Q: How can a nanobody grip a site that mixes greasy helical side chains with charged groups and exposed backbone? The target is an exonuclease domain-containing protein from Methanomicrobiales, possibly just one domain of it.

Target sequence: MVAEPSGNRGTYLIVDTETTGTLKTGRSPPRLVEIAWLVCDVMGEVLERDNRVIRPDGFTIPVSASRIHGITTGYARRAGVPVREALDALSLAANKSSTIVAHNLRFDLAVIAGEYRRVGVPDPLAAFPGICTMESTSSLCKIRRGSGYKWPTLSELHQTLFSHPYGGAAHRAAGDAEACARCFFALKETGFWERV

Starting nanobody: EVQLVESGGGVVQPGGSLRLSCAASGFTLSDFANYWYRQAAGIERELIARIAVRGITEYVDSVKGRFTISRDNSENTMYLQMNSLRAEDTGLYYCAARKFIPGLGELIYYWGQGTLVTVSS

Co-folded model of the target and the binder:
């Protein structure tokens, strides 16, 4: 195929997920409920954005999860797409990118890898270099927990950088991905990622 | 007084080379990420090259392999070496310095006035 290229390939794939729960030792990852991503060039221009609610297949969304992100089983059944459709779109975005970014990257990667495994498709993100805006920024945010600093929430990181939390619906994947991108590129301007 | 002053523009034949300079005064250039932009007539200004605070360089695809951004911290000056010039490289070239200040949420921009590069046979 002869591509009609934009003059710029994406470099960063910035991702956020909403799920049915948390990672538990010795258990399968929680199920994907919503995913959003941005494909950004090296300069921070957004080349693509996408957001998908996932139709539950063989599971329900616990009330404890839906209280956080606002996505109920009933809503996800009506509005969601099959997970394979979302993963196919994500694979295309991954092919345009070389580095994945997320707030709590290990979590998002585990959830996504679990969904690729369930559908029997190789995970295109398995070998990606990754940058976690949560783990790398504890010393920057300086929020005490015991004798050290806690991992900041995305809102706490945004507050540290911009002096306010990000607006809109926190805990929905599109808004969280946008806020993660803002934090990542602001720190890029300071040389922060060159040190870590 | 804060200034960025570009120099080194001119007329050159296709396949030729030019070196642009951007001298900073009133601030330390290496405290900022530094950029070259260009603007062809009738087109939006486009970012073409970046050198980060700690020296990592990045380029858009259309100039990669032909242009090299560099910085001399002792002279408070950055450069754009342009090789294998093409007619489509004709435009007004600007340098810029950008700094994000955590806690204040501010992005500071300083811009030069531009230097003209004309590539014609």
């Amino acid at each position: 195929m002869v591509a009609e290229p934009s003059g710029n390939r994406g470099t960063y794939l910035i991702v956020d997920t909403e799920t049915t729960g948390t990672l538990k030792t010795g258990r399968s990852p929680p199920r994907l409920v919503e995913i959003a991503w941005l494909v950004c060039d090296v300069m921070g221009e957004v080349l693509e954005r996408d957001n998908r609610v996932i139709r539950p297949d063989g599971f329900t969304i616990p009330v404890s999860a839906s209280r956080i992100h606002g996505i109920t089983t009933g809503y996800a059944r009506r509005a969601g797409v099959p997970v394979r459709e979302a993963l196919d779109a994500l694979s295309l975005a991954a092919n345009k990118s070389s580095t994945i970014v997320a707030h709590n990257l290990r979590f998002d990667l585990a959830v996504i890898a679990g969904e690729y495994r369930r559908v029997g498709v190789p995970d295109p993100l398995a070998a990606f270099p990754g940058i976690c805006t949560m783990e790398s920024t504890s010393s920057l945010c300086k929020i005490r927990r015991g004798s050290g600093y806690k991992w900041p929430t995305l809102s706490e990181l945004h507050q540290t950088l911009f002096s306010h939390p990000y607006g809109g619906a926190a805990h929905r994947a599109a808004g969280d991905a946008e806020a993660c991108a803002r934090c990542f590129f602001a720190l890029k301007e300071t040389g922060f990622w060159e040190r870590v | 007084e804060v200034q960025l002053v570009e120099s080194g523009g001119g007329v050159v034949q296709p396949g030729g080379s030019l070196r642009l300079s951007c001298a900073a005064s009133g601030f330390t250039l290496s405290d900022f990420a530094n950029y070259w932009y260009r603007q062809a007539a009738g087109i939006e200004r486009e970012l073409i090259a970046r050198i980060a605070v700690r020296g990592i360089t990045e380029y858009v695809d259309s100039v990669k392999g032909r242009f090299t951004i560099s910085r001399d911290n002792s002279e408070n000056t950055m450069y754009l070496q342009m090789n294998s010039l093409r007619a489509e490289d004709t435009g007004l070239y600007y340098c810029a310095a950008r700094k994000f200040i955590p806690g204040l949420g501010e992005l500071i921009y300083y811009w030069g006035q531009g230097t003209l590069v004309t590539v014609s046979s």

A: It has to cover the hydrocarbon while giving polar groups partners in place of water. All structures and binding changes here are computed from predicted interfaces, not measured. Numbering runs sequentially along each chain and follows no antibody scheme.

Q: The first candidate is R54N in CDR2. R54 rests against target E194 and the like-charged R195, and its backbone hydrogen-bonds to E194. What happens?

A: A large predicted loss, so the starting design remains the baseline. No reliable binding arrangement emerges, but the arginine's packing may matter more than any repulsion.

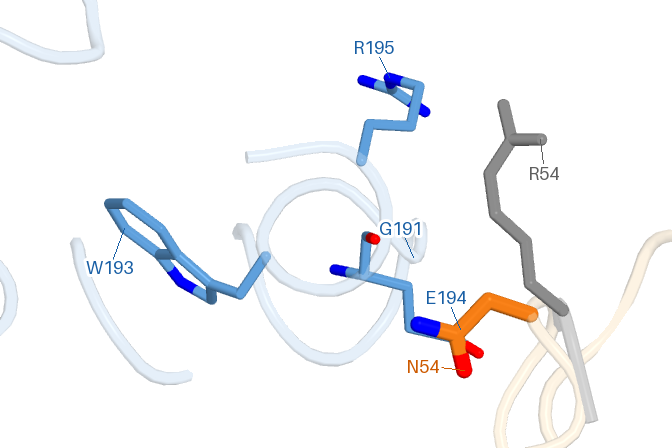
R54N is overlaid on the earlier pose near target E194 and R195, with the old side chain gray, the new orange and target residues blue. Dashes in these pictures mark polar contacts in a single prediction; some don't hold up in repeat predictions, and the text doesn't count them.

Q: What about E58D with G103P? In CDR2, E58 touches target V42 and forms a salt bridge with K188. In CDR3, the G103 backbone hydrogen-bonds to target T160, L161 and S163.

A: Computed binding goes far down, and the nanobody cannot be placed with confidence. Aspartate has less reach, while proline restricts the backbone and lacks an amide hydrogen. Either could be responsible.

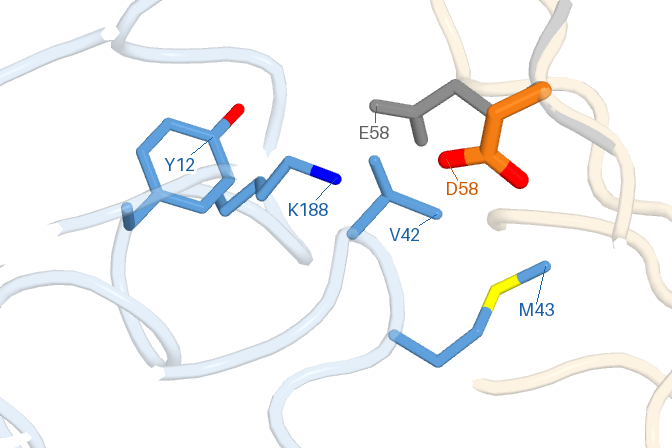
E58D is overlaid on the earlier pose beside target Y12, V42 and K188.

Q: And L104T in CDR3, where leucine only grazes target L161 and S163?

A: This is a predicted gain and becomes the baseline. T104 just brushes target L161, F162 and S163, so contacts explain little. A smaller, more polar residue may suit a position with so little to pack against.

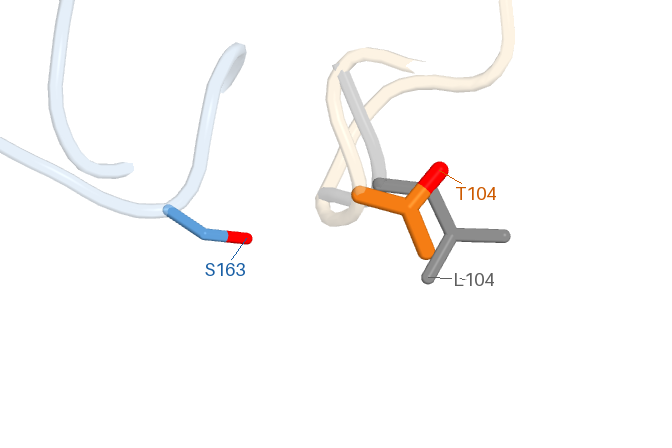
L104T is shown beside target S163.

Q: Next, R98N with F100Y, both in CDR3. R98 now makes only glancing contact with target E189, while F100 nestles against target L161, F162, A186 and T190.

A: The pair is computed to be strongly unfavorable, with no dependable pose. Tyrosine's hydroxyl may fit poorly in that mostly nonpolar patch, though removing the positive charge near target E189 could also hurt.

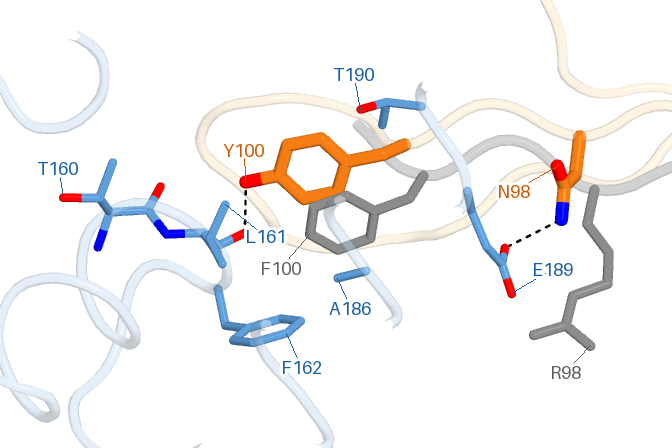
F100Y and R98N are shown with target L161, F162, A186 and E189.

Q: What does A52G do? This CDR2 alanine lies against target E194.

A: Computed binding goes up, and G52 joins T104 in the baseline. Glycine hardly reaches target E194, so added packing is not the explanation. Losing the methyl may help the neighboring backbone settle around that glutamate.

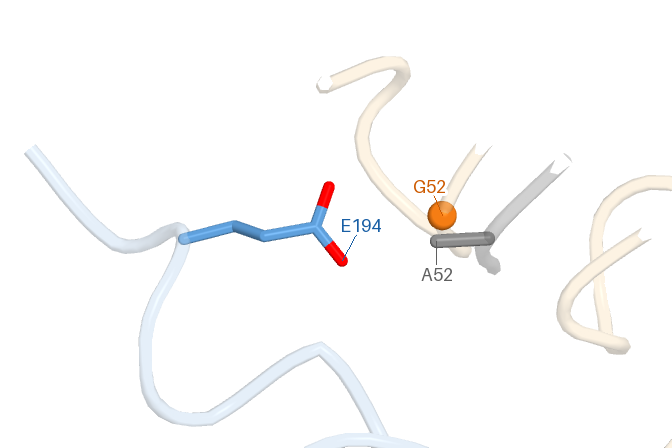
A52G is shown next to target E194.

Q: How about I56K in CDR2? I56 leans on target E194 and hydrogen-bonds to it through the backbone.

A: Predicted binding is essentially unchanged, and I56 stays. K56 keeps both interactions, while binder R54 loses contact with target R195. No salt bridge appears, which suggests that merely placing a positive charge near the glutamate adds little.

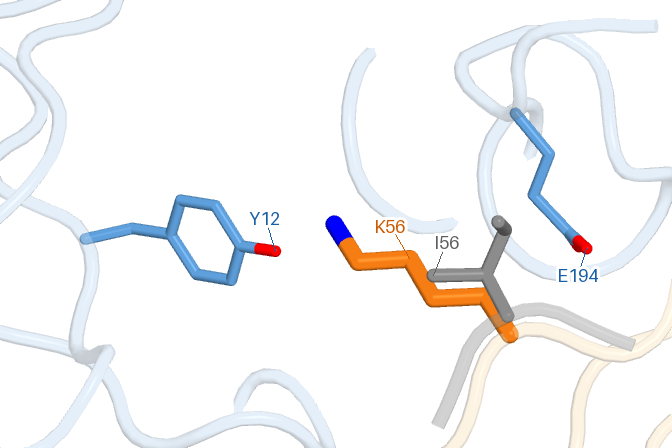
I56K is shown with target Y12 and E194.

Q: Suppose F100S comes with G103K. That changes the ring on the patch around target F162 and the glycine bonded to target T160, L161 and S163.

A: The predicted loss is large, and the complex has no trustworthy arrangement. Serine probably leaves the patch uncovered, and lysine may crowd a close backbone approach. Their effects cannot be separated.

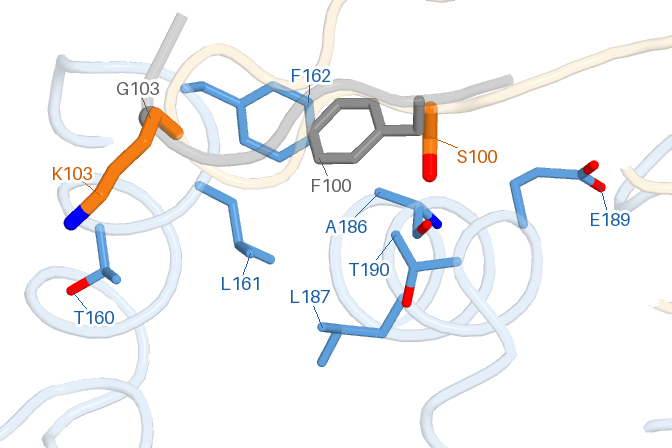
G103K and F100S are overlaid on the earlier pose near target T160, L161, F162 and A186.

Q: And G52P with I56V? G52 skims target E194, and I56 has its packing and backbone bond there.

A: Computed binding drops sharply. Neither new residue holds a steady contact, and binder V53 and R54 lose their backbone bonds to target E194. A salt bridge gained between binder R98 and target E189 does not compensate. Proline may distort the loop, although the shorter valine could contribute.

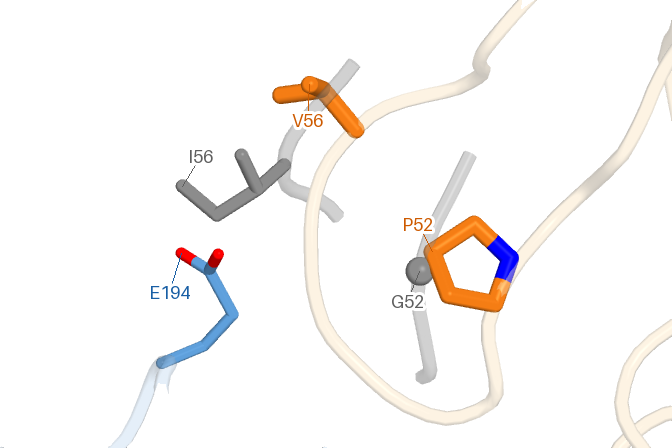
I56V and G52P are shown around target E194.

Q: What of V53N with F100Y? In CDR2, V53 touches target T190 and makes a backbone bond to E194. F100 occupies the neighboring nonpolar patch.

A: This is computed to be highly unfavorable, and the pose is uncertain. Both substitutions add polar groups where hydrocarbon meets the target, possibly costing hydration without supplying good hydrogen bonds. Neither can be blamed alone.

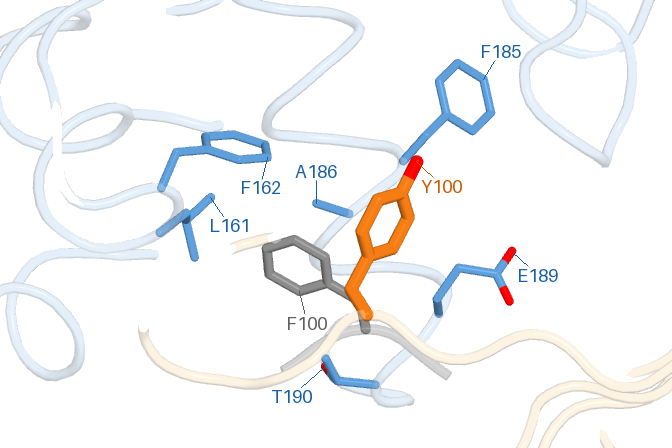
F100Y is overlaid on the earlier pose among target L161, F162, A186 and T190.

Q: Then E58Y? In this baseline, E58 hydrogen-bonds to target Y12, touches V42 and pairs with K188.

A: Computed binding holds about level, so E58 is retained. Tyrosine gives up the polar bonds and lies against target R9, G10 and V42. The new packing plausibly offsets what is lost.

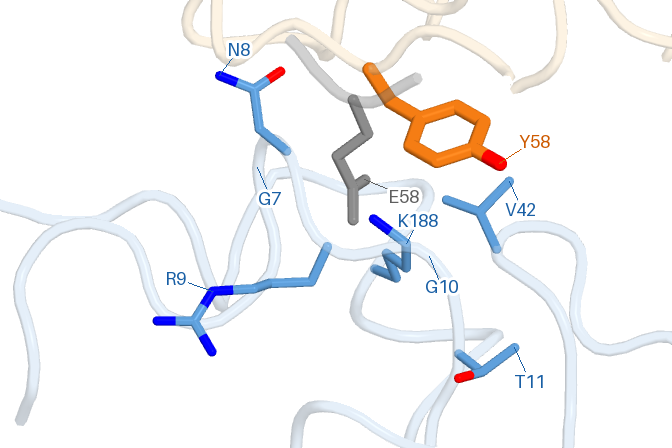
E58Y is shown with target R9, G10, V42 and K188.

Q: Consider I56L with P102I. I56 sits against target E194, and P102 in CDR3 against target T190.

A: Together they give a predicted gain, and both enter the baseline. L56 preserves the packing and backbone bond to target E194, while I102 reaches target L161 as well as T190. The broader nonpolar contact is a plausible reason, but the credit belongs to the pair.

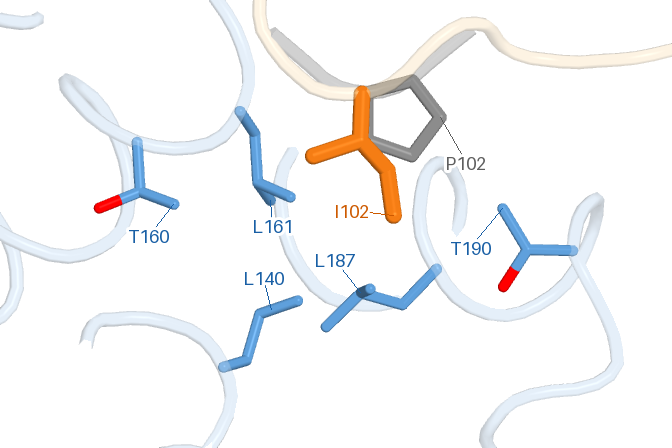
P102I is shown near target L140, L161 and T190.

Q: What follows from I102S, replacing that isoleucine on target L161 and T190?

A: Computed binding goes down. Serine only brushes target T160 and L161 and loses T190, suggesting that this position benefits from nonpolar bulk.

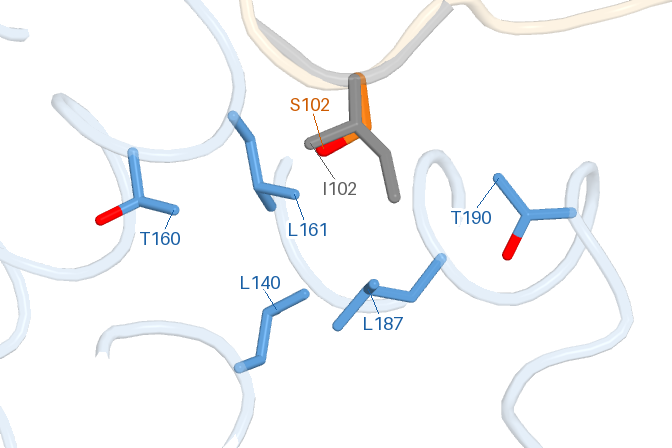
I102S is shown with target T160, L161 and T190.

Q: How does R54N fare with T104L? R54 has its packing and backbone bond to target E194, and T104 lightly touches target L161, F162 and S163.

A: It is a predicted loss. N54 hydrogen-bonds to the backbone of target G191, but binder residues 53 through 56 lose their backbone bonds to E194. L104 keeps the same faint contacts. Asparagine may pull CDR2 out of position, and undoing the earlier L104T may also cost something.

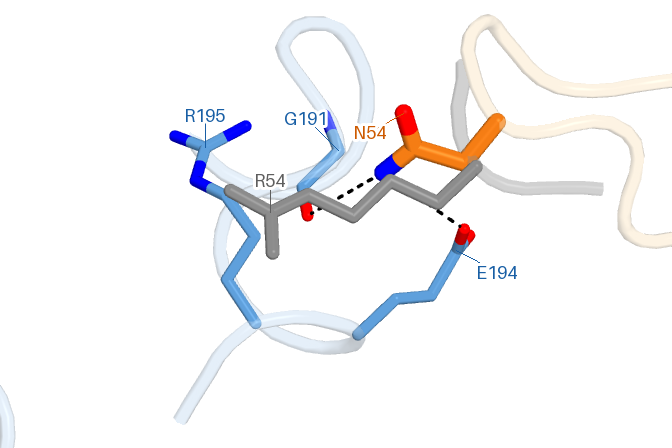
R54N is shown with target G191, E194 and R195.

Q: And R54H alone, at that same contact with target E194?

A: There is no appreciable predicted change, and R54 stays. Histidine keeps the backbone bond, lies against target G191, E194 and R195, and hydrogen-bonds to R195. Arginine itself seems dispensable if the loop stays seated.

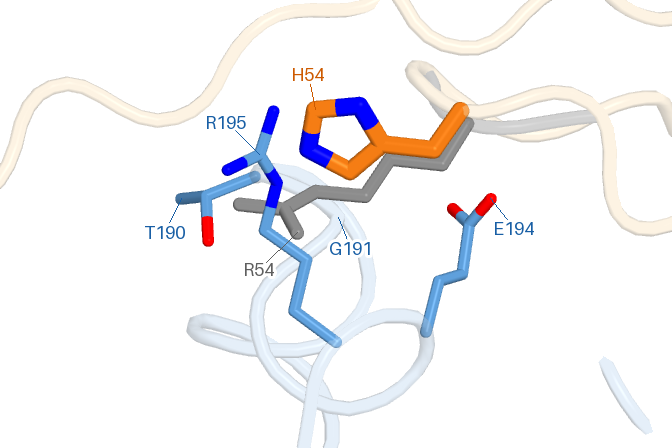
R54H is shown beside target G191, E194 and R195.

Q: What about G52A with R54Y? G52 scarcely meets target E194, while R54 rests on it and bonds to it.

A: The pair is computed to be about neutral, leaving the baseline as it is. A52 presses on target E194, and Y54 covers target G191, E194 and R195 while keeping the backbone bond. Binder R98 also gains a salt bridge to target E189. These additions may offset the return to alanine.

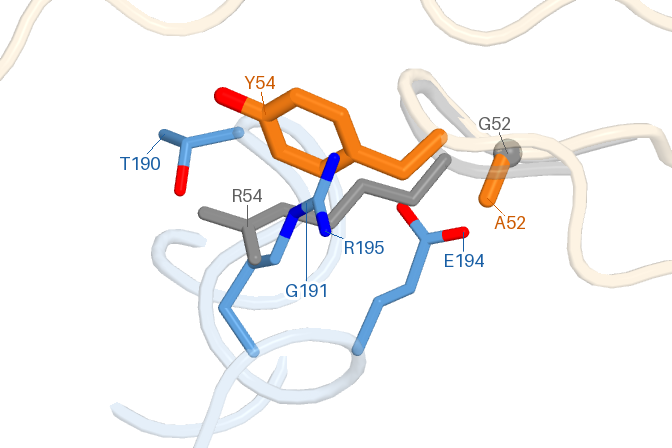
R54Y and G52A are shown with target G191, E194 and R195.

Q: Take V53Y with F100I. V53 contacts target T190 and E194, and F100 covers target L161, F162, A186 and T190.

A: Computed binding falls steeply, with no convincing placement. Tyrosine may be too bulky at 53, or branched isoleucine may be a poor substitute for a flat ring at 100.

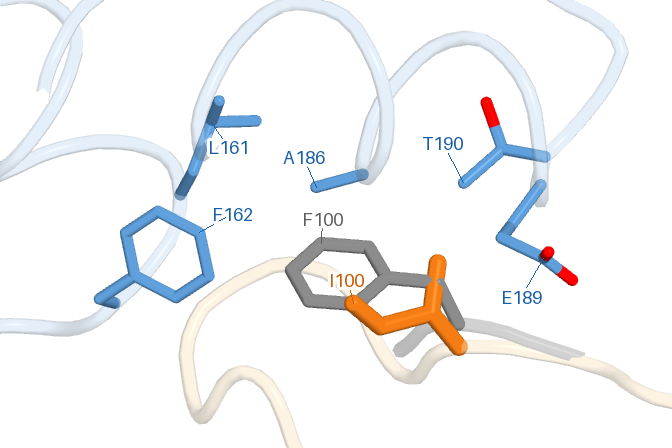
F100I is shown among target L161, F162, A186 and T190.

Q: And I102R, changing the side chain that spans target L161 and T190?

A: It is computed to be unfavorable. Arginine leaves those partners and touches target L140 instead. Taken with the serine result, this suggests that nonpolar character matters here as well as size.

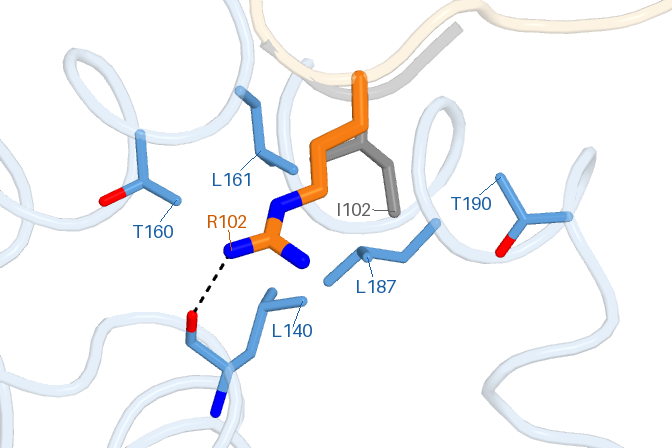
I102R is shown with target L140, L161 and T190.

Q: Which design comes out best overall?

A: The one carrying A52G, I56L, P102I and L104T. It shows a large predicted gain over the start, with a confidently modelled interface.

Final sequence: EVQLVESGGGVVQPGGSLRLSCAASGFTLSDFANYWYRQAAGIERELIARIGVRGLTEYVDSVKGRFTISRDNSENTMYLQMNSLRAEDTGLYYCAARKFIIGTGELIYYWGQGTLVTVSS

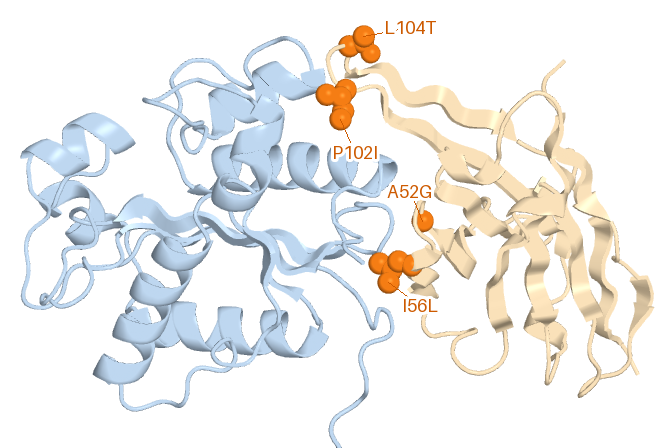
The whole final complex is shown with the target pale blue, the binder pale orange and side chains that differ from the start as orange spheres.

Q: So what does this target want from a binder?

A: In CDR3, the predictions favor nonpolar cover: F100 on target L161, F162, A186 and T190, with isoleucine alongside at 102. The backbones of binder G103 and G105 hydrogen-bond to the target backbone around L161, and threonine is preferred to leucine between them.

In CDR2, they favor a loop whose backbone at 53 through 56 bonds to target E194. The best design supports this with glycine at 52, valine at 53 and leucine at 56. Position 54 accepts arginine or histidine, and tyrosine at least alongside A52. Position 58 can use glutamate for polar bonds or tyrosine for packing. Binder Y35 and R50 supply polar partners for target E189, though neither is varied here.

The predictions argue against asparagine at 54 and against serine or arginine at 102. Every candidate that changes V53, F100 or G103, or puts proline at 52, shows a large predicted loss, although always with a second substitution present. Overall, they favor preserving the phenylalanine and the backbone hydrogen bonds while adjusting the side chains around them.